# Shaping a nanobody against a TetR C-terminal domain-containing protein

The target is a tetracycline repressor TetR C-terminal domain-containing protein from Micromonospora.

Target sequence: MPRDDWKGVVNQILYGLIFTRELDDVAASRMADAMVERQHFVAGPGVYAAAILRARRHRGPLTDEMPTPHGEEGFRAFLELLAAELDARRPWRRTTS

Starting nanobody, numbered sequentially along the chain: EVQLAESGGGLVEPGGSLRLSCAASGRTFSDYAMGWGRQAPGKQRELVATISPDGEVFYVDSVKGRFTISRDNAKNTVYLQMNSLKPEDTAVYYCNAMREIGGVLLLESWGQGTQVTVSS

Predicted starting complex, target first:
Amino acid sequence: MPRDDWKGVVNQILYGLIFTRELDDVAASRMADAMVERQHFVAGPGVYAAAILRARRHRGPLTDEMPTPHGEEGFRAFLELLAAELDARRPWRRTTS
Amino acid sequence: EVQLAESGGGLVEPGGSLRLSCAASGRTFSDYAMGWGRQAPGKQRELVATISPDGEVFYVDSVKGRFTISRDNAKNTVYLQMNSLKPEDTAVYYCNAMREIGGVLLLESWGQGTQVTVSS
């Protein structure tokens, strides 16, 4: 995936959901856990949270490069759930040092 | 964690066929969802096809009916059979491995890629 831009993060999230039946808070919670614990998400959770915020502000489609059976609106709703799940896990790294 | 090695790329005429292979080493292969992505010059890497551990498949629209993903768990290998190749299929093809946790695929690794060129 393309490195260091928010669109690459969006595509990584979309790829994780291609077999997901429901884009609900259970799925968002599990992805947030993986991001915070750096399981398969190699950057820190702050990088993903920032990319999600940037994606939510984007006026064009988010799913144009990677189709999803859940649709654009379904994915955007999922990003809001995912952002909330990440926020619920604050503070991330600094409290463990 | 899992190491991936692609092979089978090459130069082929339009309408031709190629079979890509991706050998996996490391942990239990049968637990991974396996897939293929591709990146054409000047373009972002795009998903092509994915096969779940239990055999559910996903294809992007541009390859449906032409490409077939399959896996052989005994050989720790995933395949991409590419038929009716078109010049727009020209790209570096990358194998990937993903672990499914709670219905979400979490990308673990990409391979190094194999070049496919469709040209007369």
């Amino acid at each position: 995936m393309p490195r260091d831009d928010w669109k690459g993060v969006v595509n990584q999230i979309l790829y994780g959901l291609i077999f997901t039946r429901e884009l609900d808070d259970v799925a968002a919670s599990r992805m947030a856990d993986a991001m915070v614990e750096r399981q398969h998400f190699v950057a820190g959770p702050g990088v993903y949270a920032a990319a999600i915020l940037r994606a939510r502000r984007h006026r064009g489609p988010l799913t144009d490069e990677m189709p999803t059976p859940h649709g654009e609106e379904g994915f955007r709703a999922f990003l809001e759930l995912l952002a909330a799940e990440l926020d619920a896990r604050r503070p991330w790294r600094r409290t463990t040092s | 964690e899992v190491q991936l090695a692609e092979s089978g790329g090459g130069l082929v005429e339009p309408g031709g066929s190629l079979r890509l292979s991706c050998a996996a080493s490391g942990r239990t292969f049968s637990d991974y969802a396996m897939g293929w992505g591709r990146q054409a010059p000047g373009k972002q890497r795009e998903l092509v096809a994915t096969i779940s551990p239990d055999g559910e498949v996903f294809y992007v629209d541009s390859v449906k009916g032409r490409f077939t993903i399959s896996r052989d768990n005994a050989k720790n290998t995933v395949y991409l059979q590419m038929n009716s190749l078109k010049p727009e299929d020209t790209a570096v093809y990358y194998c990937n491995a993903m672990r499914e946790i709670g219905g979400v695929l979490l990308l673990e690794s990409w391979g190094q890629g194999t070049q496919v060129t469709v040209s007369s």

All structures and binding effects here are model predictions, and experiments could show something different.

## CDR2 and CDR3

Round 1. What does T50R + S52I do in CDR2?

Prediction: The variant is expected to be a much weaker binder. The nanobody's T50 lies against target I18 and F19, and its S52 against F19. After the substitutions, the complex cannot be modelled reliably. A long, charged arginine may fit this hydrophobic patch poorly, but the two effects cannot be separated. The starting design remains the parent sequence.

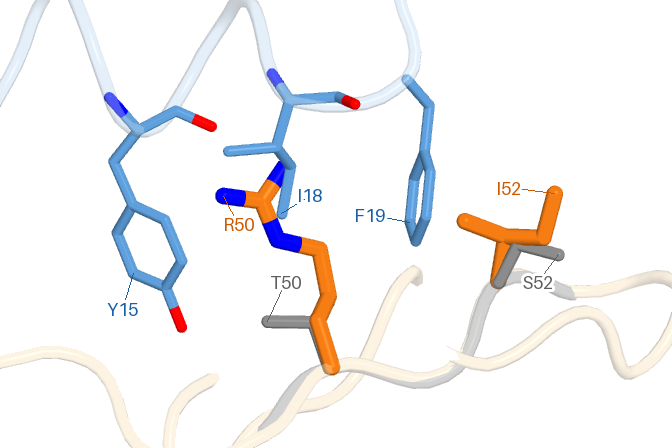
T50R + S52I on the parent's pose near target Y15, I18 and F19, with old side chains gray, new ones orange and target residues blue. The close-ups each come from a single predicted structure, whose polar contacts are dashed; the discussion ignores those that don't recur across predictions.

Round 2. How does S52N + G103D + L106Y fare?

Prediction: This design is expected to be a stronger binder and becomes the parent sequence. N52 keeps the CDR2 contact with target F19. In CDR3, D103 retains glycine's backbone hydrogen bond to target T20, rests against that residue and adds a hydrogen bond to the backbone of target R21. Y106 meets target A34, H40 and F41, as leucine did. Both the added polar contact and a ring among aromatic neighbors could contribute.

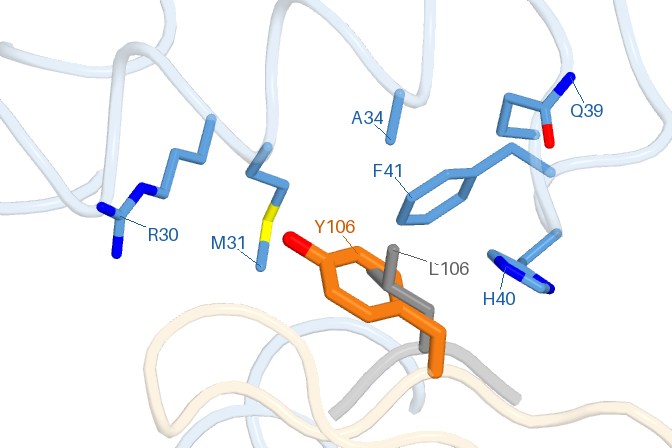
L106Y beside target R30, A34, H40 and F41.

Round 3. What follows from N52D + L105R + Y106F?

Prediction: A much weaker binder is expected, and the parent sequence stays. No dependable complex emerges, leaving the contacts of positions 52 and 106 uncertain. In the parent, L105 of CDR3 nestles against target G16, I18 and F19 and forms a backbone hydrogen bond with G16. Placing charges at 52 and 105, both beside the target's F19 ring, is a plausible cause.

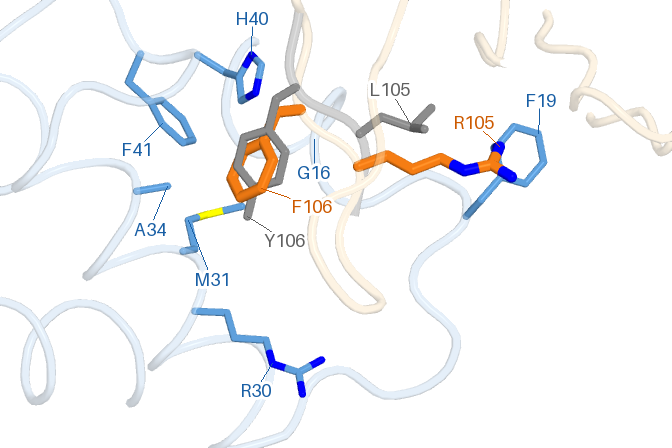
L105R + Y106F near target G16, F19, H40 and F41.

## The base of CDR3 and its neighbors

Round 4. What happens with V57Y + N96W?

Prediction: The pair is expected to give a weaker binder and is dropped. CDR2 position 57 only grazes target F19, whether valine or tyrosine. At the base of CDR3, N96 hydrogen-bonds to target Y15, while tryptophan simply leans against it. The extra bulk may not repay the lost bond.

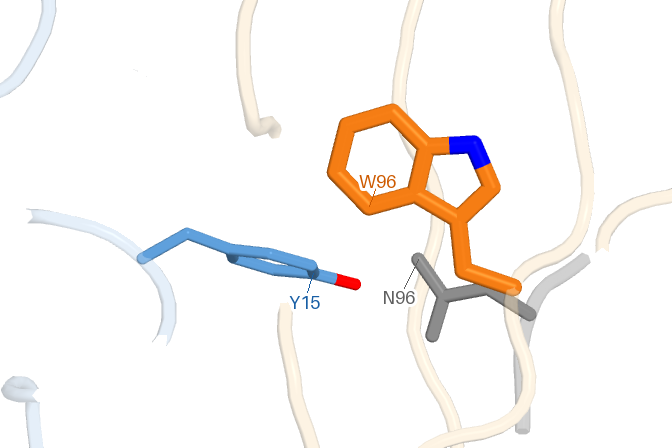
N96W beside target Y15.

Round 5. How does F58M + N96K + Y106F compare?

Prediction: It is expected to be a weaker binder, so the parent sequence holds. K96 loses the hydrogen bond to target Y15 and hardly reaches it. In CDR2, M58 still meets target I18 and F19, though without phenylalanine's flat ring. F106 adds target M31 to its neighbors, and the nanobody's V104 gains target A27. The losses at 58 and 96 may outweigh these gains.

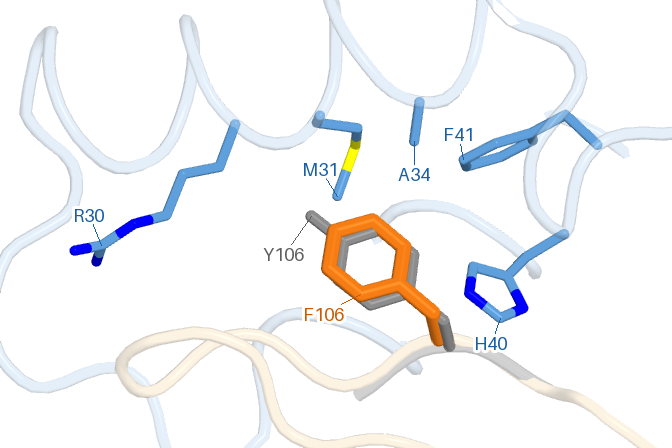
Y106F among target M31, A34, H40 and F41.

## The CDR3 loop and the CDR2 strand

Round 6. What is the effect of I101N + L105E?

Prediction: This variant is expected to be a far weaker binder and is set aside. Its placement on the target is uncertain. I101 only brushes target H40 in the parent, so the likelier problem is a charged glutamate replacing leucine against target G16, I18 and F19.

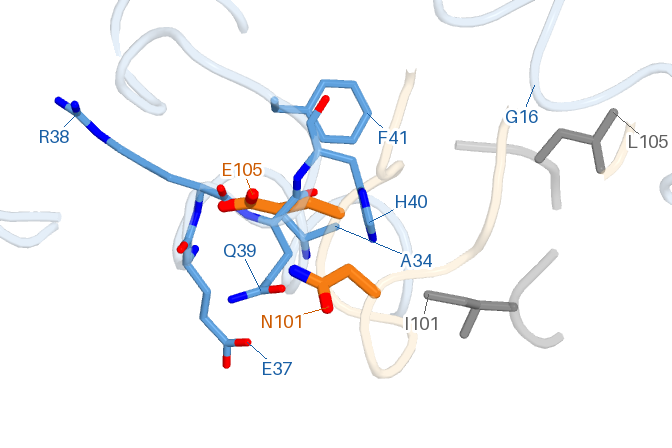
I101N + L105E on the parent's pose, near target G16, H40 and F41.

Round 7. Where does R99T + V104I lead?

Prediction: A stronger binder is expected, and both CDR3 substitutions enter the parent sequence. T99 makes less contact with target H40 than arginine did. Position 104 shifts from target G16 and L17 to G16 and A27, where isoleucine's extra carbon may improve the fit. The nanobody's E56 also loses a salt bridge with target R21, so the contacts do not fully explain the gain.

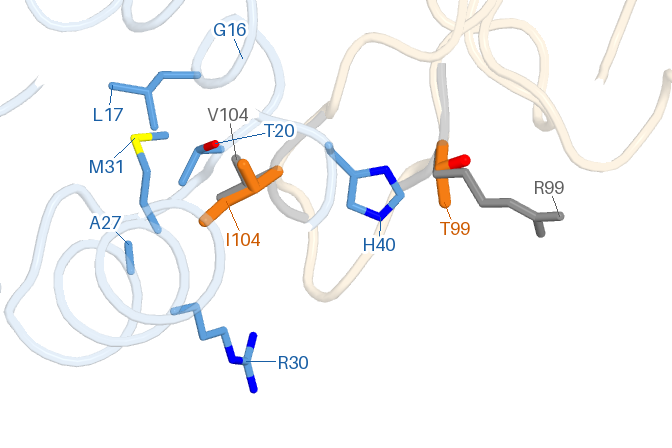
R99T + V104I with target G16, L17, A27 and H40.

Round 8. What does F58L + L105F change?

Prediction: The result is expected to be a much weaker binder and is not kept. F58 spans target I18, F19 and P67, whereas leucine just skims I18. F105 preserves the backbone bond with target G16 but, of leucine's three packing partners, keeps only F19. The nanobody's D103 also loses its backbone-to-backbone bond with target T20. Both new side chains are hydrophobic, which suggests that shape matters too.

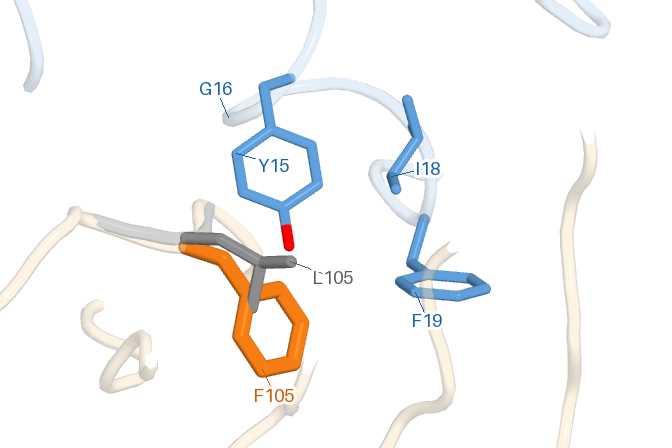
L105F beside target Y15, G16, I18 and F19.

Round 9. How does V57T + F58I + G102D perform?

Prediction: It too is expected to be a far weaker binder, leaving the parent sequence unchanged. T57 loses valine's faint contact with target F19, and I58 holds target I18 and F19 but misses P67. In CDR3, D102 replaces glycine's backbone hydrogen bond to target R30 with packing and a salt bridge, while D103 loses its bond to target R21. The new charge pair may be unable to offset losing the ring at 58.

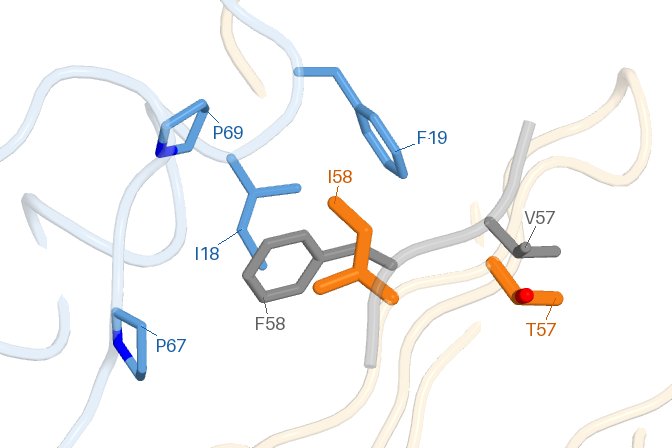
V57T + F58I near target I18, F19, P67 and P69.

Round 10. What comes of I104S + L105D?

Prediction: A much weaker binder is expected, and the pair is discarded. The nanobody adopts a different pose in which neither residue keeps a consistent hold on the target. I104's contacts with target G16 and A27 vanish, along with L105's packing and backbone bond. Two small polar side chains probably cannot anchor this stretch of CDR3.

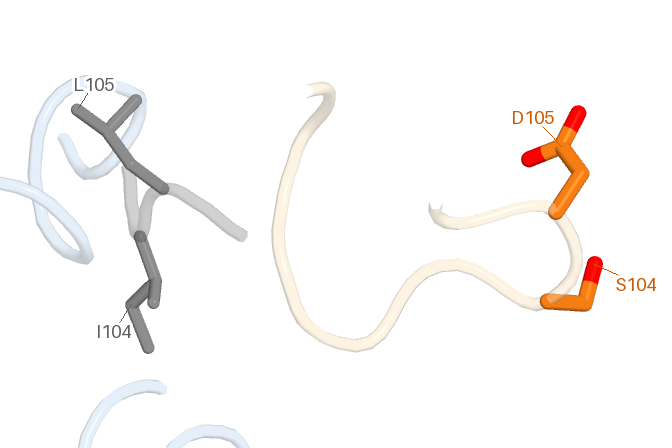
I104S + L105D, with the old binder laid onto the new pose and no target residue near enough to draw.

Round 11. What about D103N + I104V?

Prediction: The design is expected to be a far weaker binder, and the parent sequence stands. N103 keeps the backbone hydrogen bonds with target T20 but loses the packing there and the bond to target R21. V104 returns from target A27 to L17, still touching G16, and framework V60 loses target P67. Aspartate's charge may matter near the target's arginine, but these modest changes do not clearly explain so large a drop.

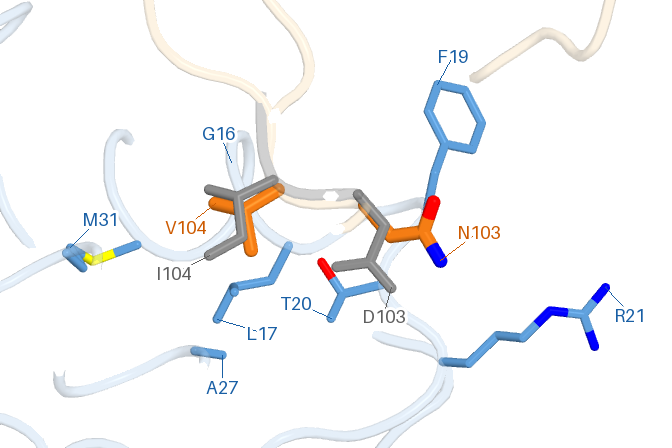
D103N + I104V near target G16, L17, T20, R21 and A27.

## The hydrophobic patch and its polar edges

Round 12. What does T50V + F58Y do?

Prediction: The variant is expected to be about as strong a binder as the parent sequence, which is retained. V50, similar in shape to threonine, keeps target I18 and F19. Y58 keeps both as well, touches target M66 and hydrogen-bonds to the backbone of target P67. Framework R45 gains a backbone bond to target Y15, while V60 loses P67 and D103 loses its backbone-to-backbone bond with target T20. Gains and losses seem to balance.

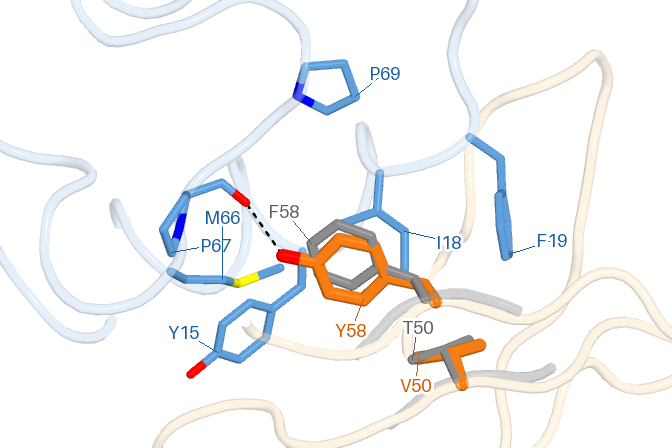
T50V + F58Y beside target I18, F19, M66 and P67.

Round 13. How does M98A + G102D turn out?

Prediction: This pair is expected to make a stronger binder and is carried into the parent sequence. M98 has no lasting target contact in the parent, but A98 sits against target Y15, and the nanobody's L105 and L107 now reach that ring too. D102 forms the salt bridge with target R30 seen in round 9, although D103 loses its packing against target T20 and its bond to R21. Alanine may let CDR3 close around Y15 while aspartate secures the loop's tip. Neither substitution is tested alone.

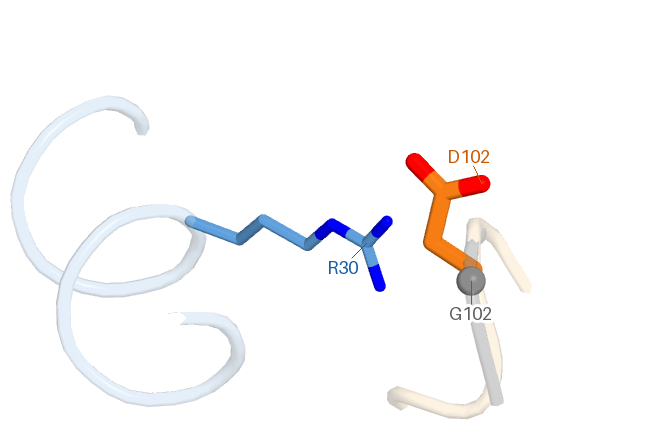
G102D beside target R30.

Round 14. What results from I101T + L105P?

Prediction: A much weaker binder is expected, so neither substitution is adopted. The pose changes, T101 loses isoleucine's contact with target H40, and P105 only grazes target G16 and T20. Proline has no backbone NH to donate and restricts the loop's shape, which may explain losing both the G16 bond and leucine's broad hydrophobic contact.

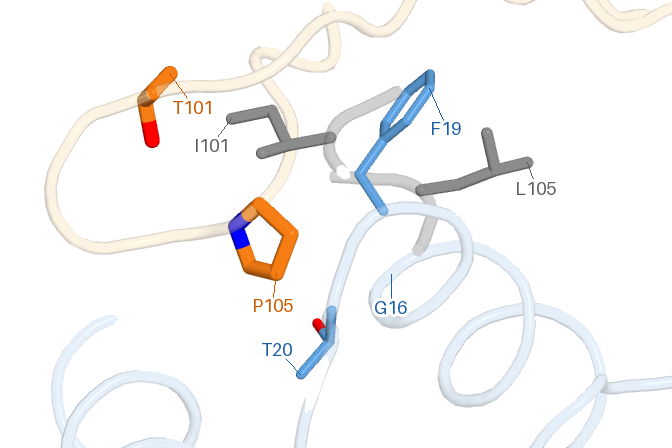
I101T + L105P with target G16, F19 and T20, the old binder laid onto the new pose.

Round 15. How does N52S + F58I + Y106G compare?

Prediction: It is expected to be a far weaker binder and is left behind. S52 still touches target F19, but I58 loses target P67 and P69, and G106 gives up target A34 and scarcely meets H40 and F41. The nanobody's L107 also leaves target Y15. Its N96, T99 and D103 regain contacts with target Y15, H40 and T20 respectively, apparently too little to replace two aromatic rings.

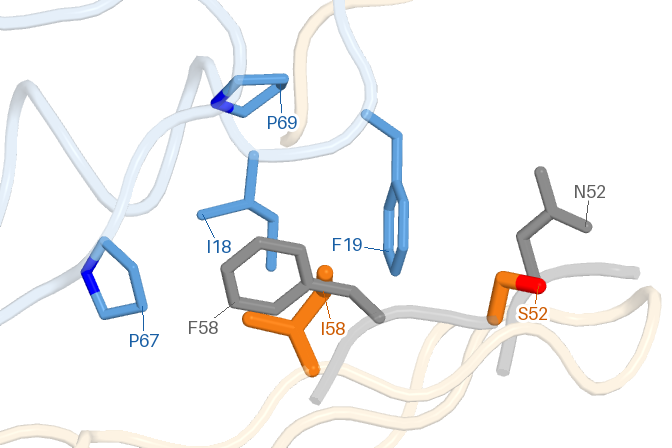
N52S + F58I near target I18, F19, P67 and P69.

Round 16. What happens with E56F + I101T + D102W?

Prediction: An equally strong binder is expected, more or less, and the parent sequence is kept. In CDR2, F56 touches target F19 as glutamate did, while T101 loosens its contact with target H40. W102 loses the salt bridge but still lies against target R30. An aromatic face against arginine may compensate, or F56 may mask a loss.

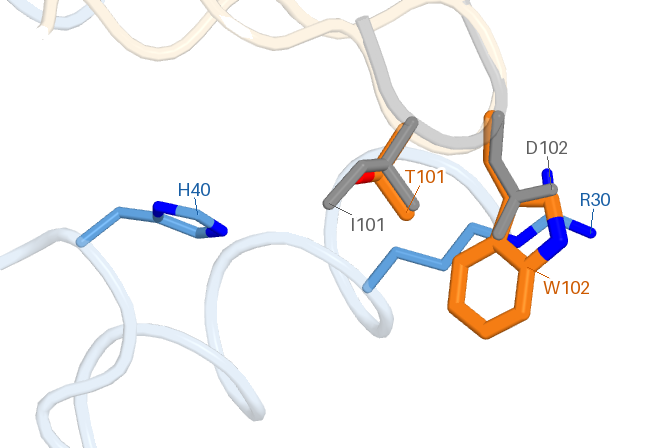
I101T + D102W beside target R30 and H40.

Round 17. What is the effect of D103N + I104S + L105V?

Prediction: This variant is expected to be a much weaker binder and is not adopted. The model finds no convincing complex. In the parent, D103 bonds to target T20, I104 touches target G16, and L105 contacts target Y15, G16, I18 and F19. Removing a charge and shrinking two adjacent hydrophobic side chains probably undermines the loop's grip.

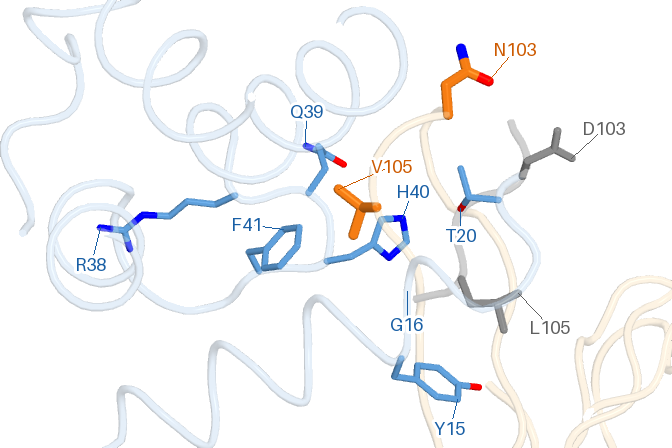
D103N + L105V on the parent's pose, near target Y15, G16 and T20.

## What this target wants from a binder

The best design comes from round 13 and carries S52N + M98A + R99T + G102D + G103D + V104I + L106Y. It is expected to be a much stronger binder than the starting nanobody, and its interface is modelled with confidence.

Final sequence: EVQLAESGGGLVEPGGSLRLSCAASGRTFSDYAMGWGRQAPGKQRELVATINPDGEVFYVDSVKGRFTISRDNAKNTVYLQMNSLKPEDTAVYYCNAATEIDDILYLESWGQGTQVTVSS

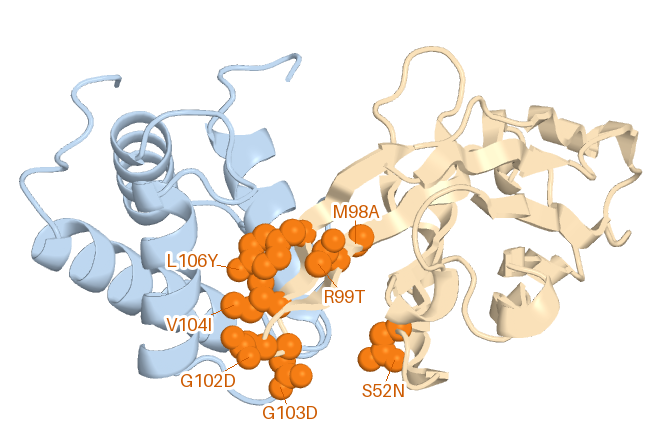
The final complex, with the target pale blue, the nanobody pale orange and side chains that differ from the start as orange spheres.

The predictions favor close hydrophobic coverage of target Y15, G16, I18 and F19. The nanobody's L105 is central, combining that packing with a backbone bond to G16. Every variant replacing it is expected to bind much more weakly, though each carries other substitutions. Position 58 favors phenylalanine or tyrosine, reaching from target I18 and F19 toward P67, and position 50 suits compact threonine or valine.

Around this core, the favored CDR3 has a small residue at 98 beside target Y15, isoleucine at 104 and tyrosine at 106 against target A34, H40 and F41. Aspartate at 103 bonds through its backbone to target T20. Aspartate at 102 pairs with target R30, although tryptophan appears tolerable in one combination.

The predictions argue against charges at 50 or 105, proline or a ring at 105, non-aromatic residues at 58, tryptophan or lysine at 96, asparagine at 103, serine at 104 and glycine at 106. Because the substitutions come in groups, each of these preferences remains an inference.